User: The target is a DUF3426 domain-containing protein from Meiothermus.

Target sequence: MRLGALILGIFFWLGLGQAQGVVYKLRVTEWSCTPSAGVMIARGTVVNQSGQTLHNVRVNLRVVDKVVTTVNGVPNRRVYGTNSAPIAERSLANGASSRFEVRVRPAQLQGTQCQLWFRSPDIVQIPTRVPGQ

Starting minibinder: MSKKEAKKAALYYLKKIEELLEFVESQKGLSEEEKDEIRSIMSYYLDSFAEYSNLALNNKNDGGFTEKEFDEAQKKQVKLKKKYKKALKKN

In silico complex, binder last:
Amino acid sequence: MRLGALILGIFFWLGLGQAQGVVYKLRVTEWSCTPSAGVMIARGTVVNQSGQTLHNVRVNLRVVDKVVTTVNGVPNRRVYGTNSAPIAERSLANGASSRFEVRVRPAQLQGTQCQLWFRSPDIVQIPTRVPGQ
Amino acid sequence: MSKKEAKKAALYYLKKIEELLEFVESQKGLSEEEKDEIRSIMSYYLDSFAEYSNLALNNKNDGGFTEKEFDEAQKKQVKLKKKYKKALKKN
């Protein structure tokens, strides 16, 4: 099976067919972000619904102002700390779930909230549905 | 924050990433202190873009990103980040 002719045909078909697909490639099914002794700890479960196996996925945590300020009509939030960690499963098959945990010692705990996002080496930012976010 | 507001914020930070890249590309002989400050600012812009673009995803017609718009914005960010790393390394 040579990919040359198939690649050309697949390219056009996939490009047209994928424009209307699932928006979120990952879904966090549950999570919490809880302070403990000056450290913010985000824990939860993420499911891969991308249609492909994802490798070396990392969760990223930002601790930011809970109250959004606006400068010239654009949201501005101060960042008090960031960190990232690999999710528990190094290789996450389509339909599979993984636990994640990431911690940060932010400059401030009061008046803050947690934000999550996910990436892998191949996907700089993976579209992810995060409840409450 | 509505998906429309998140989209506006994501596009704002994408523009800020582009502006910072243009600044770095225009410079010669940046000090390590200047590079550290630039890295901090760029990290803030990249993280903000990531958060707001994710919030702006729209699987319904409610003013956020369509999947096509999200993909285009993401591709632009990846391209800008690669150029930024190269430009900073040359300085």

Expert: All structures and effects on binding described here come from computational prediction, not from experiments.

User: The binder's loop residue N58 has no stable contact with the target. What does N58E do?

Expert: It is predicted to be tolerated, and the starting design remains the baseline. E58 only grazes the target's V22, probably too lightly to matter, while the binder's Y13 gains contact with target V74.

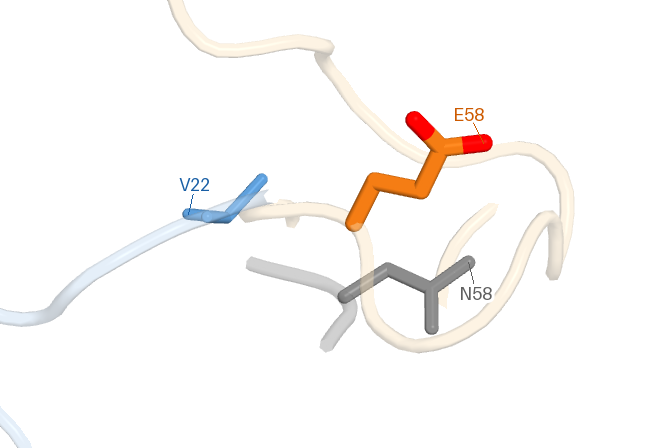
N58E beside target V22, with the old side chain gray, the new one orange and target residues blue. Dashes in these pictures mark polar contacts in a single prediction; the text counts only contacts that most of the models share.

User: F70, in the binder's third helix, rests against target P127. What about F70Y?

Expert: This mutant is predicted to bind more weakly, and it has no reliable placement on the target. The added hydroxyl may be hard to accommodate in a nonpolar contact with proline.

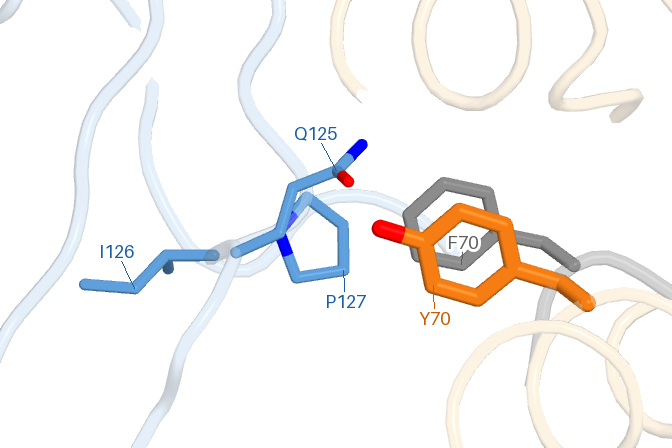
F70Y with target Q125, I126 and P127.

User: In the same helix, Q74 lies against target Q125 and hydrogen-bonds to its backbone. How does Q74T fare?

Expert: Predicted binding is essentially unchanged, so Q74 stays. Threonine also hydrogen-bonds to Q125, which may compensate for the lost glutamine contacts.

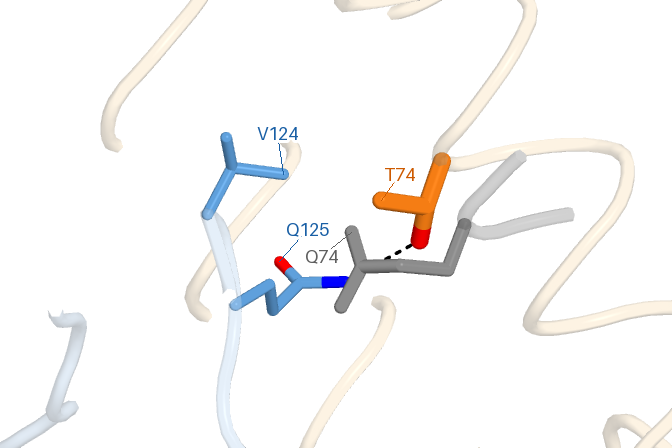
Q74T with target V124 and Q125.

User: The binder's loop residue L57 nestles against target V23, Y24 and P127. What happens with L57M?

Expert: The mutation is predicted to be tolerated, but is not carried forward. Methionine touches the same residues, suggesting that another flexible, nonpolar side chain can fill this patch.

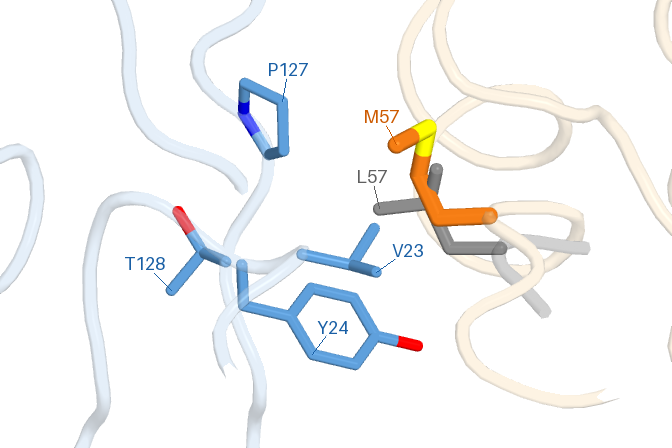
L57M with target V23, Y24, P127 and T128.

User: E67, in the binder's third helix, forms a salt bridge with target K25. And E67Y?

Expert: That is predicted to be damaging. No dependable bound arrangement emerges, so the cause is uncertain, but neutral tyrosine cannot preserve the charge pair and its ring may fit poorly.

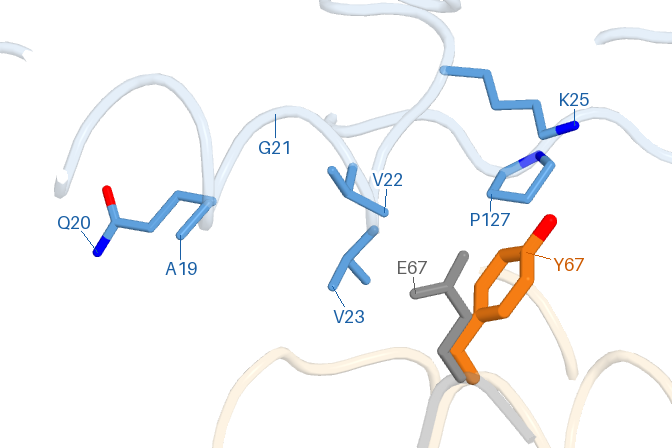
E67Y with nearby target residues, including V23, K25 and P127.

User: N54, in the binder's second helix, hydrogen-bonds to the backbone of target T128. What does N54E do?

Expert: Weaker binding is predicted, with the binder's position left uncertain. Asparagine can donate a hydrogen bond to a backbone carbonyl, whereas charged glutamate cannot, which could account for the loss.

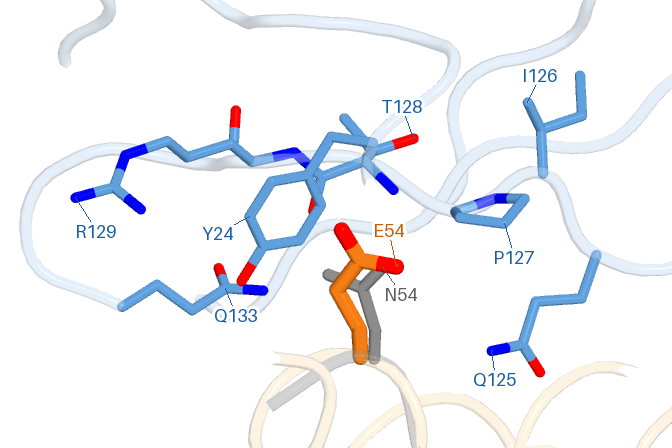
N54E overlaid on the baseline's pose, near target P127, T128 and R129.

User: Back at the binder's L57, against target V23, Y24 and P127, what about L57H?

Expert: Histidine is predicted to be damaging, and the mutant cannot be placed with confidence. Its polar ring probably suits this greasy patch less than leucine or methionine does.

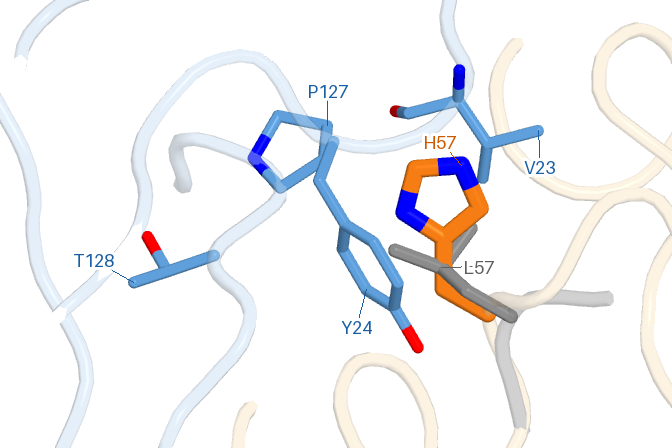
L57H overlaid on the baseline's pose, near target V23, Y24 and P127.

User: A50, in the binder's second helix, touches target W117 and Q125, and its backbone hydrogen-bonds to Q125. How does A50L compare?

Expert: It is predicted to be tolerated, leaving the baseline as it is. Leucine touches both residues but loses the hydrogen bond. Other contacts go too, including the bond from binder S48 to target R62, so any benefit of extra bulk may be cancelled nearby.

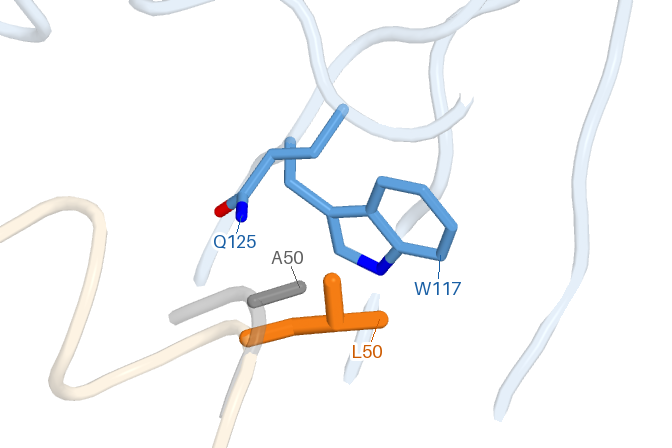
A50L with target W117 and Q125.

User: K81, in the binder's third helix, sits close to the target's similarly charged R119. What follows from K81Y?

Expert: The mutant is predicted to bind much more tightly and becomes the baseline. Y81 makes no persistent target contact here, and the binder's A50 loses its backbone hydrogen bond to target Q125. The gain therefore probably comes from removing repulsion between positive charges.

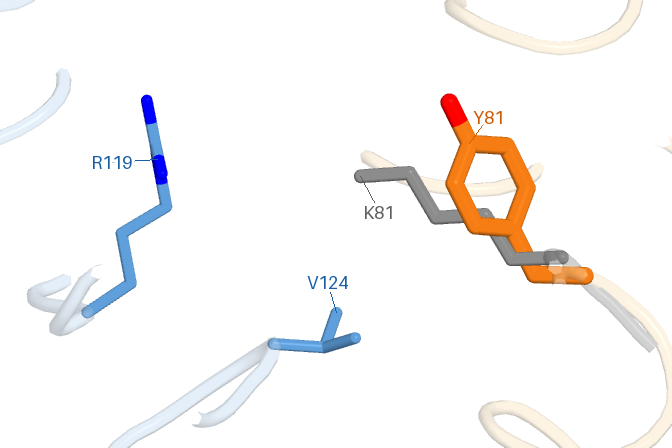
K81Y with target R119 and V124.

User: In this baseline, binder L57 touches target V23, Y24 and P127 and has a backbone hydrogen bond to Y24. What about L57F?

Expert: The predicted effect is neutral, so leucine stays. Phenylalanine keeps the Y24 and P127 interactions but not V23. Elsewhere, binder Q77 gains a hydrogen bond to target I123, while Y13, D47 and N54 of the binder each lose a contact. Given the histidine result, nonpolar character seems to matter more here than shape.

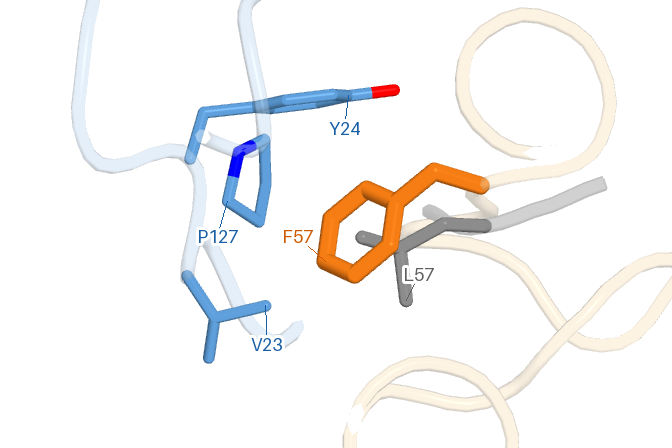
L57F with target V23, Y24 and P127.

User: The binder's loop residue K60 has no regular partner on the target. Does K60E change anything?

Expert: The charge reversal is predicted to be tolerated and is not kept. E60 merely brushes target G21, and binder N54 loses a backbone hydrogen bond to target Y24. Charge probably counts for little at this peripheral site.

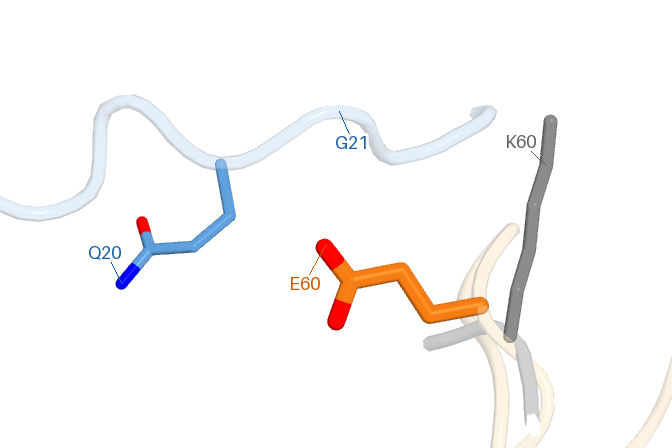
K60E with target Q20 and G21.

User: K8, in the binder's first helix, just reaches target G73. How does K8N do?

Expert: Binding is predicted to stay about the same, and K8 remains. N8 has no lasting contact, but there is apparently little to lose. Elsewhere in the binder, L46 gains a hydrogen bond to the target while Y44 and N54 each lose one.

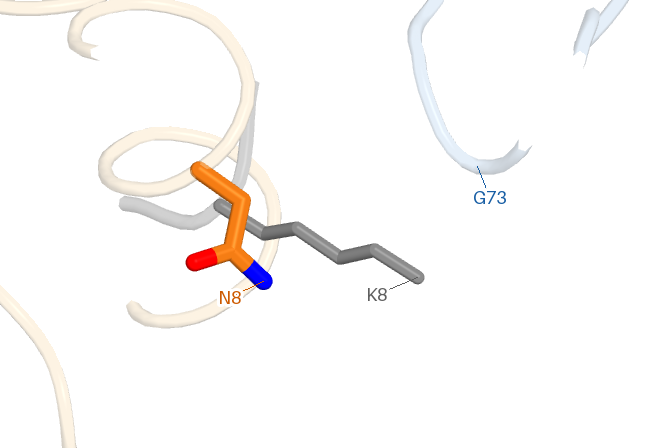
K8N with target G73.

User: The binder's loop residue N59 makes no consistent target contact. What does N59P do?

Expert: It is predicted to be advantageous and joins K81Y in the baseline. Proline settles against target V23, although binder N54 loses its backbone bond to target Y24. The ring adds nonpolar contact and may also stiffen the loop in a suitable shape.

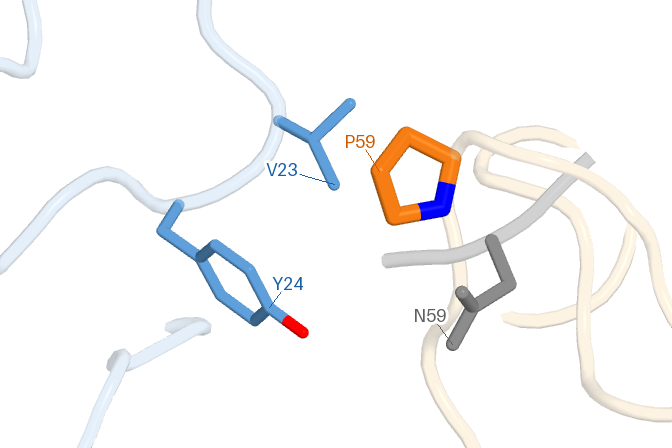
N59P with target V23 and Y24.

User: D47, in the binder's second helix, lies against target W117. What about D47L?

Expert: This mutant is predicted to bind far more weakly. Leucine still touches W117, but the binder shifts. Its E51 gains interactions with target R62 and Q115, while its E67 loses the salt bridge to K25 and its Q74 loses the bond to the Q125 backbone. Aspartate's negative charge may help position the helix near the target's R62 and R119.

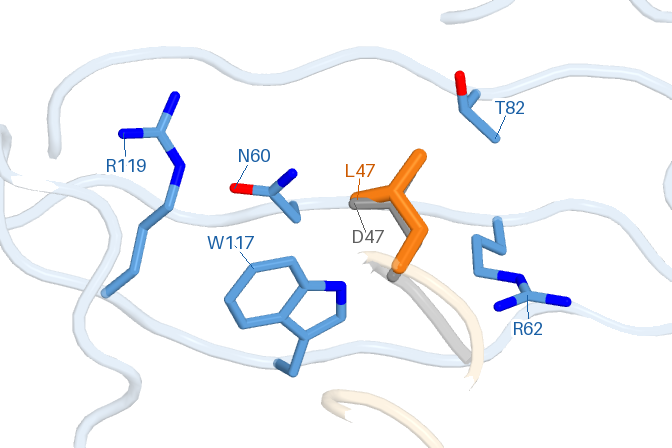
D47L with nearby target residues, including R62, W117 and R119.

User: Y12, in the binder's first helix, leans on target V74. And Y12F?

Expert: It is predicted to be tolerated, with no change of baseline. Phenylalanine keeps the contact, suggesting that the ring does the work and the hydroxyl is dispensable.

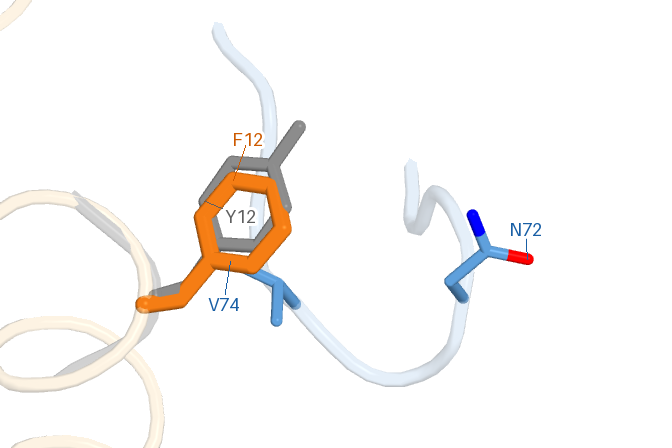
Y12F with target N72 and V74.

User: E51, in the binder's second helix, touches target Q115 and hydrogen-bonds to Q133. What happens with E51Y?

Expert: The mutation is predicted to be strongly advantageous and is kept. Tyrosine lies against target Q115, W117 and Q133, and its broad ring probably covers this surface better than glutamate. Meanwhile, binder E67 trades its salt bridge with target K25 for contact with V23.

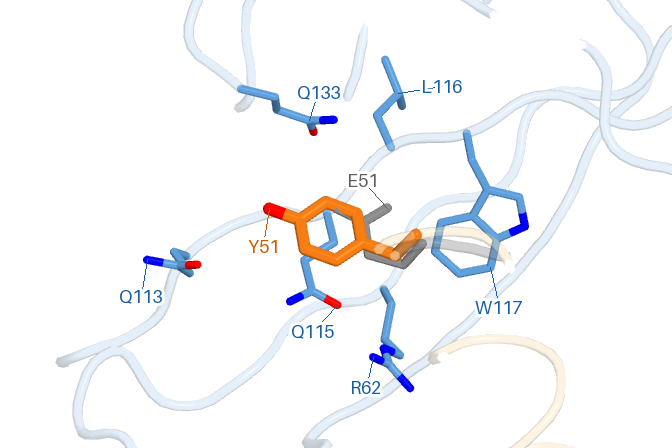
E51Y with nearby target residues, including Q115, W117 and Q133.

User: Which design is best overall?

Expert: The one combining E51Y, N59P and K81Y, which is predicted to bind much more tightly than the start, with a confidently modelled interface.

Its sequence: MSKKEAKKAALYYLKKIEELLEFVESQKGLSEEEKDEIRSIMSYYLDSFAYYSNLALNPKNDGGFTEKEFDEAQKKQVKLYKKYKKALKKN

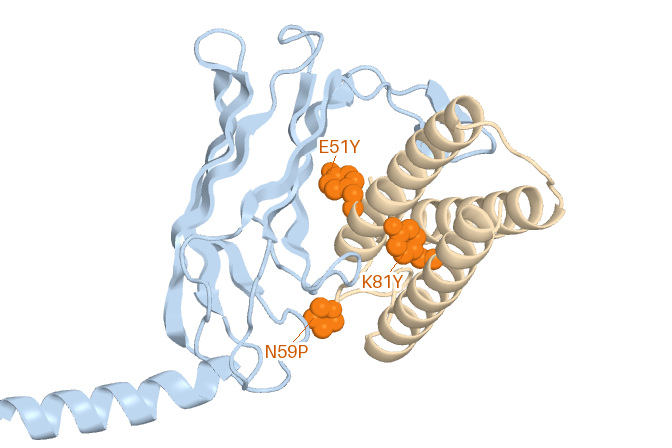
The final complex, with the target pale blue, the binder pale orange and the side chains from E51Y, N59P and K81Y as orange spheres.

User: What does this target want from a binder?

Expert: The predictions favor an interface carried by the binder's second and third helices and the loop between them. On the second helix, they favor tyrosine at 51 against target Q115, W117 and Q133, asparagine at 54 for the T128 backbone, and aspartate at 47, which forms a salt bridge with target R119 in the final design.

The target's V23, Y24 and P127 patch suits nonpolar binder side chains: leucine, methionine or phenylalanine at 57, proline at 59 and phenylalanine at 70. At 81, near target R119, uncharged tyrosine is favored over lysine, and it touches target I123 in the final complex.

The predictions argue against a positive charge at 81, leucine at 47, glutamate at 54, histidine at 57 and tyrosine at 70. Tyrosine at 67 is also disfavored, even though the final design does without that position's salt bridge.